Engineer: The target is the protocatechuate 4,5-dioxygenase beta chain from Burkholderiales.

Target sequence: MSASRRPPVELHRLISELVRNPELVARLREAPDQVHEAFGVPEDQRAQLNADPRKALRDLEVHPNLQFKYLGARGLLKLAPATISPFLEKRGPDNGSDC

Starting minibinder: SNLSDEEERQIGIILLKRILRNLRKREEEYKKKIIEDLEILMKIHAKPKHAREYFELAKENLKEDPDFLERLIEEQLKAFE

Predicted starting complex, target first:
Amino acid sequence: MSASRRPPVELHRLISELVRNPELVARLREAPDQVHEAFGVPEDQRAQLNADPRKALRDLEVHPNLQFKYLGARGLLKLAPATISPFLEKRGPDNGSDC
Amino acid sequence: SNLSDEEERQIGIILLKRILRNLRKREEEYKKKIIEDLEILMKIHAKPKHAREYFELAKENLKEDPDFLERLIEEQLKAFE
């Protein structure tokens, strides 16, 4: 997995642009891997982000504030309860909420 | 449905709306109120300890990147509508 040992330069650039570009945020939320690809994020890092974005950000050693911005932009932060599901009875297969 | 879960959801929506209203004013005197509301929201909703870290980062972004924080709060509210 040599790509995962590279500094995530392209991902950092992407996150920098998210701060100032609301249209990019909307695109990242709708089609994250298309945005990753457009910024040239290496395929191995993209695979990690697709599988488990929280773990990928930690493994790639992204700075915590940039992790926050990425996760926020992708809609993966919950600052209020996740009770929007119309099916409250199955709110949690075990665990899934941990980072 | 679960009254406790729905009450927590409604409180979360109220707090997010109040945070957004105060954040849009871009005035120093409202920063303390925003921080207080984020802390109330954290106490109600951030049960895992890693989720508490996200609220601390939100408070940092009140200073560093308030435009981004505003958009984040807006998107959180859209998710609950």

Analyst: Every structure and outcome here is predicted, and none rests on a measurement.

Engineer: What does Phe68→Tyr do in the binder's helix 4?

Analyst: It ranks lower than the starting design. The binder's Phe68 lies against target Val19, Lys69 and Ala73, whereas the tyrosine variant has no reliably predicted placement. The added hydroxyl may be hard to accommodate in a largely nonpolar contact.

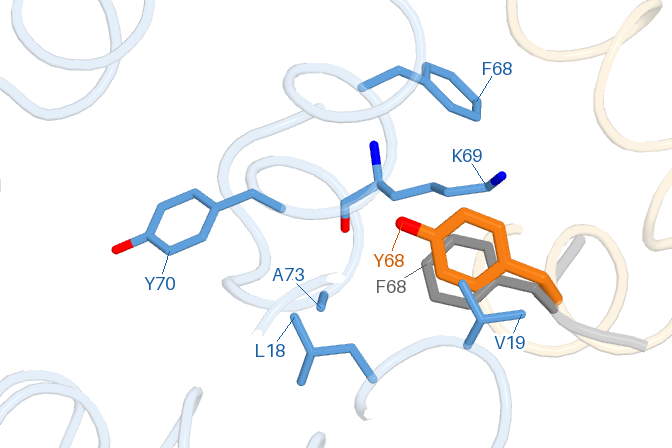
Phe68→Tyr overlaid on the earlier pose, with the old side chain gray, the new one orange and target residues, including Val19, Lys69 and Ala73, blue. Throughout, dashed lines are the polar contacts of just the one model drawn; the text follows the consensus of the predictions, so the two can differ.

Engineer: And Asp65→Tyr, in the loop before that helix?

Analyst: Computed binding goes down. Asp65 touches target Val19 and forms a salt bridge with target Lys69. Tyrosine cannot supply the negative charge, which may be why its complex is uncertain.

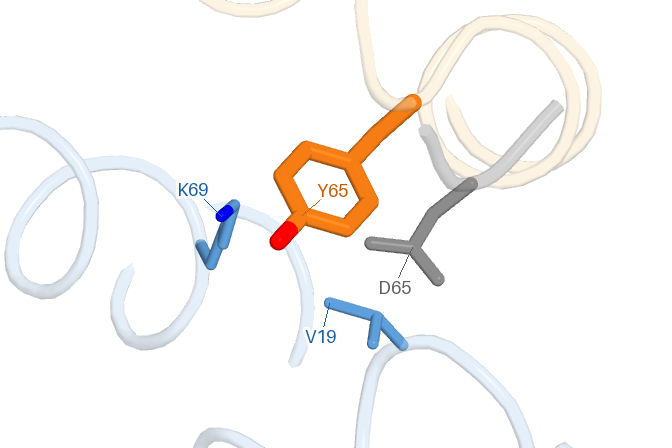
Asp65→Tyr beside target Val19 and Lys69.

Engineer: What about its neighbor in helix 3, Glu64→Tyr?

Analyst: That comes out behind in the prediction. Glu64 only grazes target Asn65, and the variant cannot be placed with confidence, so the contacts leave the drop unexplained.

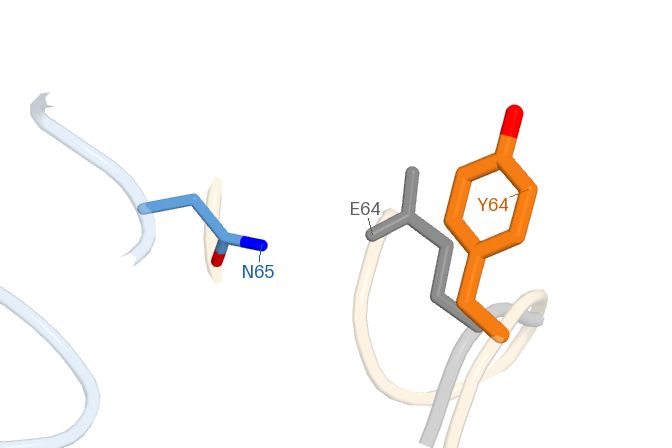
Glu64→Tyr overlaid on the earlier pose, near target Asn65.

Engineer: How does Gln76→Lys fare in helix 4?

Analyst: It ranks lower. Gln76 hydrogen-bonds to the backbone of target Leu77 and Leu79 and rests against Leu79. Lysine yields no dependable arrangement, suggesting that this target loop prefers the neutral amide.

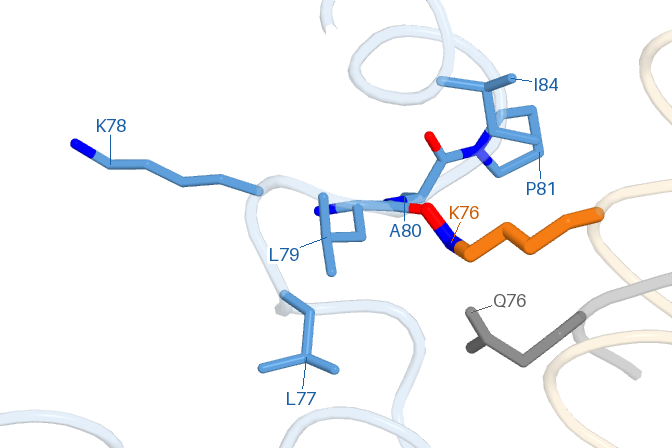
Gln76→Lys with target Leu77, Lys78 and Leu79.

Engineer: And Glu75→His, just before it?

Analyst: Predicted binding falls. Glu75 lies against target Arg29 and makes a salt bridge with it, while the histidine variant's position is unclear. A mostly neutral ring probably makes a poorer partner for arginine.

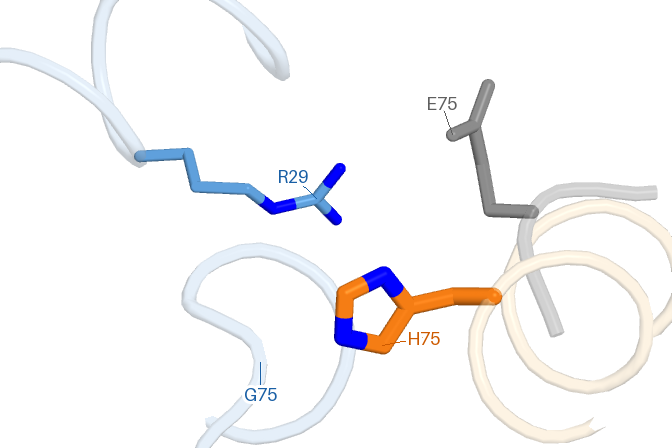
Glu75→His with target Arg29 and Gly75.

Engineer: What happens with His50→Leu in helix 3?

Analyst: The ranking is about level, so the starting design remains the running best. His50 has no consistent target contact, and leucine just brushes target Arg54. The binder shifts, bringing its Ile44 against target Pro81 and its Glu60 against target Asn65. Meanwhile, its Phe55, Ala58 and Phe80 leave target Leu79, Phe68 and Ile84, respectively. The gains and losses may cancel.

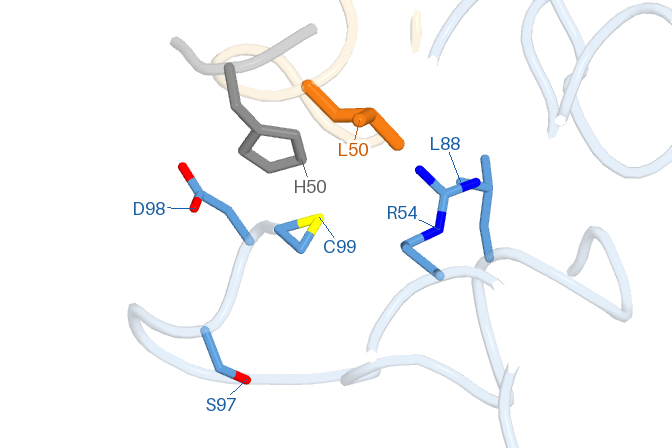
His50→Leu with target Arg54, Asp98 and Cys99.

Engineer: How does Glu75→Gln compare with the running best?

Analyst: It comes out behind in the prediction, with no trustworthy bound structure. Glutamine keeps roughly glutamate's shape but cannot form the salt bridge to target Arg29. Together with the histidine result, this points to the charge as what matters.

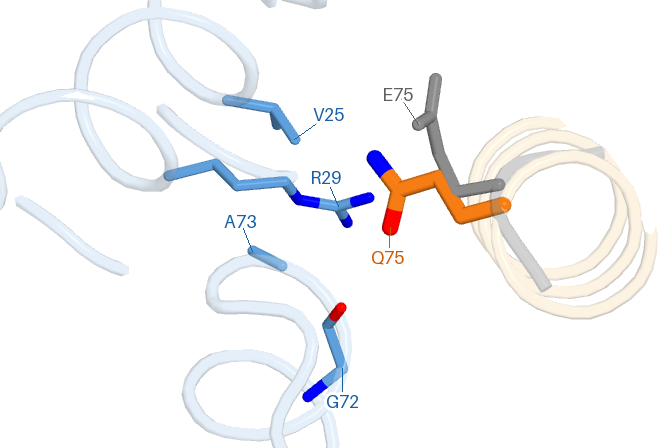
Glu75→Gln overlaid on the earlier pose, near target Val25 and Arg29.

Engineer: What of Ile73→Arg, also in helix 4?

Analyst: It ranks lower. Ile73 scarcely reaches target Leu79, and the variant's placement is uncertain, so the contacts say little. A long, charged side chain might disturb the binder's own packing.

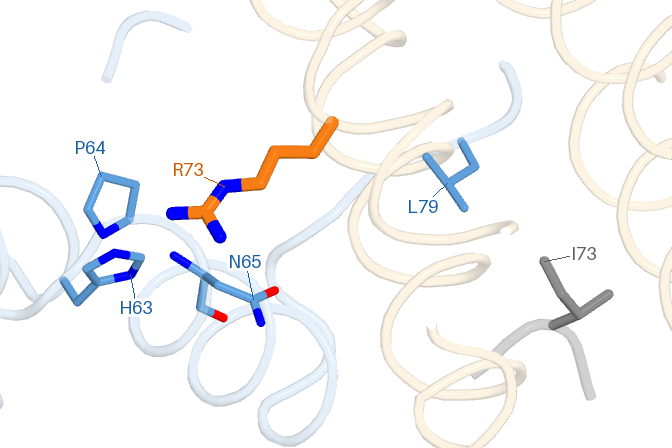
Ile73→Arg overlaid on the earlier pose, with target His63, Pro64, Asn65 and Leu79.

Engineer: And Leu72→Trp, next to it?

Analyst: This step comes out ahead in the prediction and becomes the running best. Leu72 sits against target Phe68, Gly72 and Leu79; tryptophan keeps Phe68 and Leu79 and trades Gly72 for Leu77. Its broad ring plausibly covers this hydrophobic patch more fully.

The binder also moves. Its Asp5 meets target Ala82, and its Glu8 touches and hydrogen-bonds to target Thr83. Its His45, Phe55 and Leu57 lose their packing against target Ala80, Leu79 and Asn65, respectively. The benefit may therefore extend beyond the ring itself.

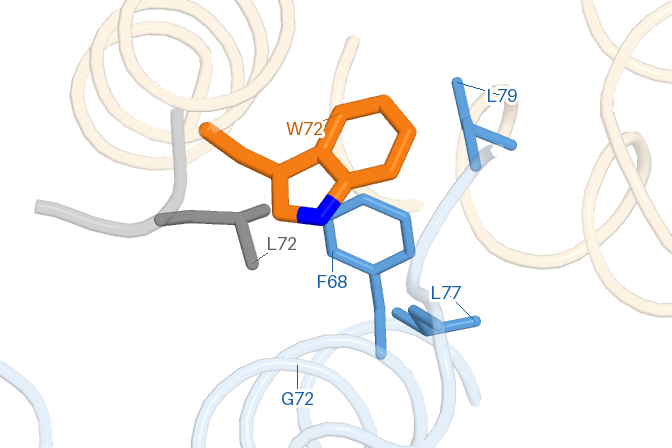
Leu72→Trp among target Phe68, Gly72, Leu77 and Leu79.

Engineer: With Trp72 carried forward, what does Ala79→Val do near the end of helix 4?

Analyst: Computed binding is essentially unchanged, and alanine stays. Either side chain only skims target Pro81, so the added bulk seems to find little to grip. The binder's Gln76 loses its hydrogen bond to the target Leu79 backbone, without an evident net cost.

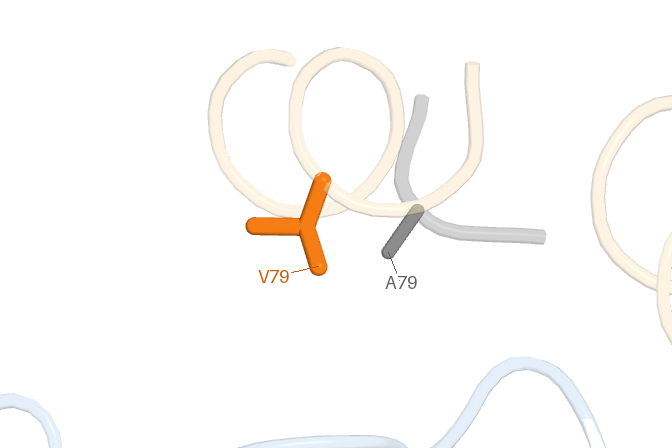
Ala79→Val, with no target residue close enough to be drawn.

Engineer: What about Phe68→Val on the binder?

Analyst: It ranks far lower. In the running best, this ring lies against target Val19, Phe68 and Lys69; with valine, no convincing complex emerges. Valine is probably too short to span that surface, and since tyrosine also ranks lower, the site seems to prefer a fully nonpolar ring.

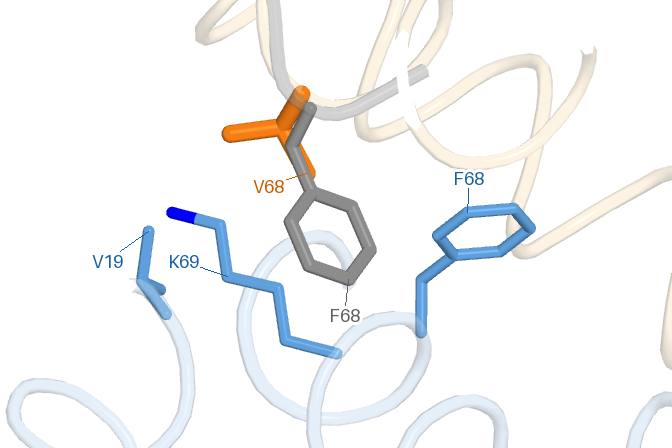
Phe68→Val overlaid on the earlier pose, with target Val19, Phe68 and Lys69.

Engineer: How does His45→Ala in helix 2 turn out?

Analyst: Computed binding goes down. His45 rests on target Pro81 and hydrogen-bonds to the backbone of target Ala80 and Pro81. Alanine retains the backbone-to-backbone bond with Ala80 and touches target Leu79, but its methyl group cannot hydrogen-bond. Binder Glu8 also lets go of target Thr83, and binder Arg9 loses its backbone bond to Pro81. Histidine may hold this target loop where helix 1 can reach it.

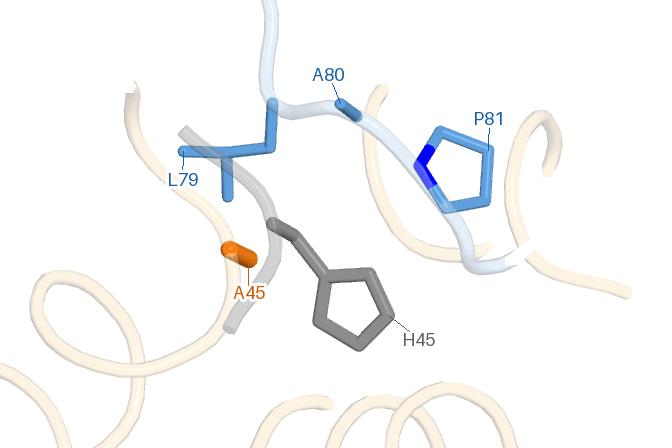
His45→Ala beside target Leu79, Ala80 and Pro81.

Engineer: And Gln76→Phe, back in helix 4?

Analyst: That falls far behind in the prediction. Gln76 touches target Leu79 and bonds to its backbone, while the phenylalanine variant has no reliable placement. Lysine and phenylalanine may both fit poorly where a compact amide sits. The hydrogen bond alone is unlikely to explain it, since Ala79→Val loses that bond and stays level.

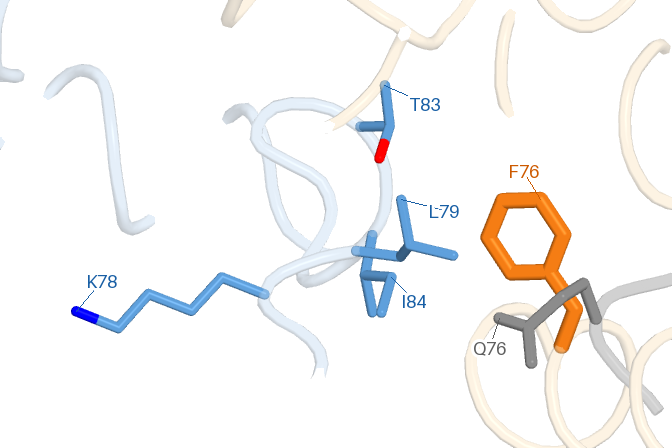
Gln76→Phe with target Lys78, Leu79, Thr83 and Ile84.

Engineer: What does Asp5→Pro do in helix 1?

Analyst: Computed binding goes up sharply, making this the running best. Asp5 touches target Ala82 and forms a salt bridge with target Arg91; proline instead rests against target Ile84. Binder Glu8 also loses its packing on target Thr83. The nonpolar contact may outweigh these losses, and proline's rigid ring, often well tolerated at the start of a helix, could steady this end of the binder.

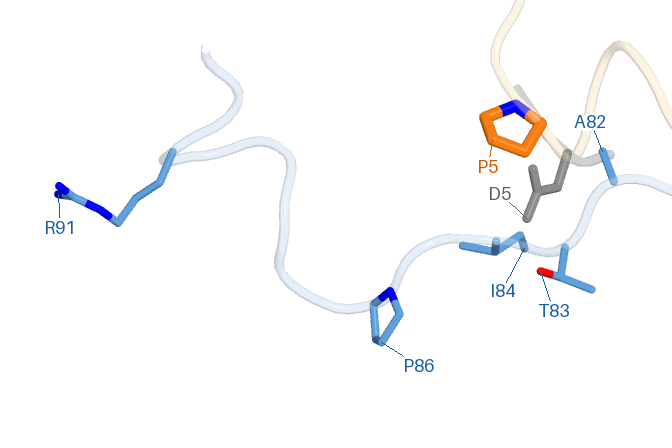
Asp5→Pro with target Ala82, Ile84 and Arg91.

Engineer: Keeping Pro5 and Trp72, what about Ala46→Met in the loop after helix 2?

Analyst: It ranks much lower. Ala46 hardly touches target Leu79, whereas methionine lies against both target Leu77 and Leu79. Binder Tyr54 loses its hydrogen bond to the backbone of target Leu76. The longer side chain may crowd this spot even as it adds contact.

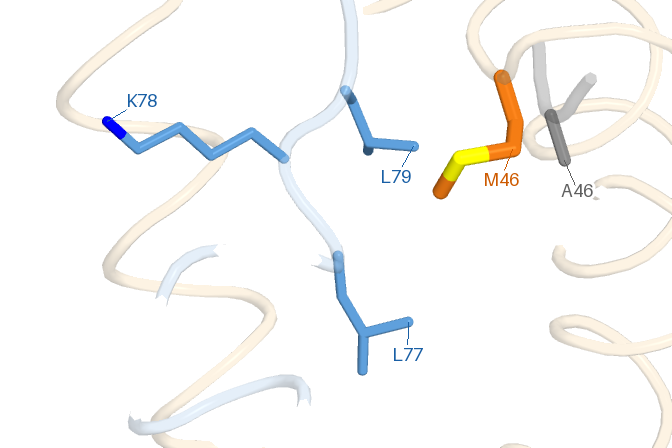
Ala46→Met beside target Leu77, Lys78 and Leu79.

Engineer: And Tyr54→Met in the binder's helix 3?

Analyst: This replacement ranks higher and joins the running best. Tyrosine hydrogen-bonds to target Arg54 and the backbone of target Leu76, and leans on target Leu77. Methionine keeps only the Leu77 contact, so the contacts alone do not explain the gain. A flexible, nonpolar chain may settle against that leucine more easily.

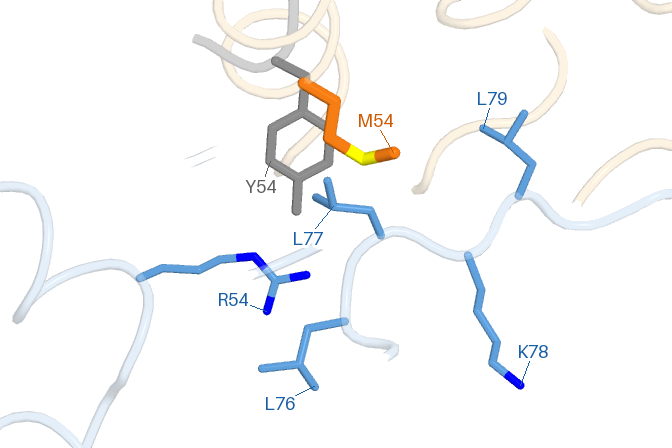
Tyr54→Met with target Arg54, Leu76 and Leu77.

Engineer: How does Leu41→Val in helix 2 fare?

Analyst: Predicted binding drops steeply, so leucine stays. Both residues contact target Leu79, which leaves the size of the drop unexplained. Valine is shorter and less suited to helices, and either property could contribute.

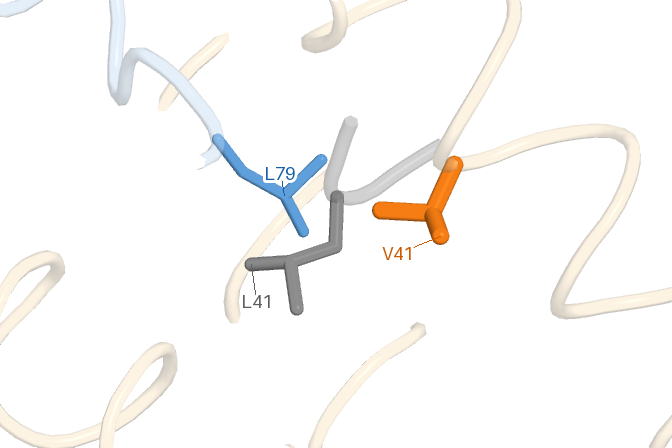
Leu41→Val beside target Leu79.

Engineer: Which design ranks highest overall?

Analyst: The one carrying Asp5→Pro/Tyr54→Met/Leu72→Trp. It comes out far ahead of the start in the prediction, with a confidently modelled interface.

Its sequence: SNLSPEEERQIGIILLKRILRNLRKREEEYKKKIIEDLEILMKIHAKPKHAREMFELAKENLKEDPDFLERWIEEQLKAFE

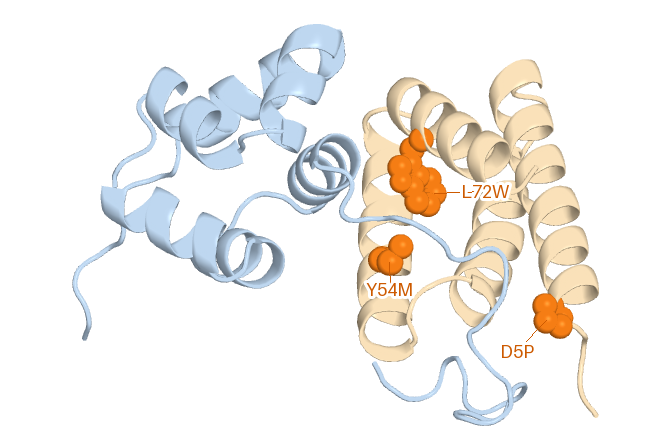
The whole final complex, with the target pale blue, the binder pale orange and the side chains of Asp5→Pro/Tyr54→Met/Leu72→Trp as orange spheres.

Engineer: So what does this target want from a binder?

Analyst: The predictions favor well-fitted hydrophobic cover for target Phe68, Leu77 and Leu79. On the binder, that means a broad tryptophan at 72, phenylalanine at 68, leucine at 41 and a flexible methionine at 54. Further along the target loop, they favor binder His45 bonding to the backbone, Gln76 as a neutral amide, and proline at 5, although proline's contact with target Ile84 is not a steady feature of the final model. Acidic residues at binder positions 65 and 75 pair with target Lys69 and Arg29.

The predictions disfavor removing those charges, shrinking binder residues 41, 45 or 68, and adding a hydroxyl at 68. They also count against methionine at 46, tyrosine at 64, arginine at 73, and lysine or phenylalanine at 76. Across these variants, how well a side chain fits appears to matter more than simply adding contacts.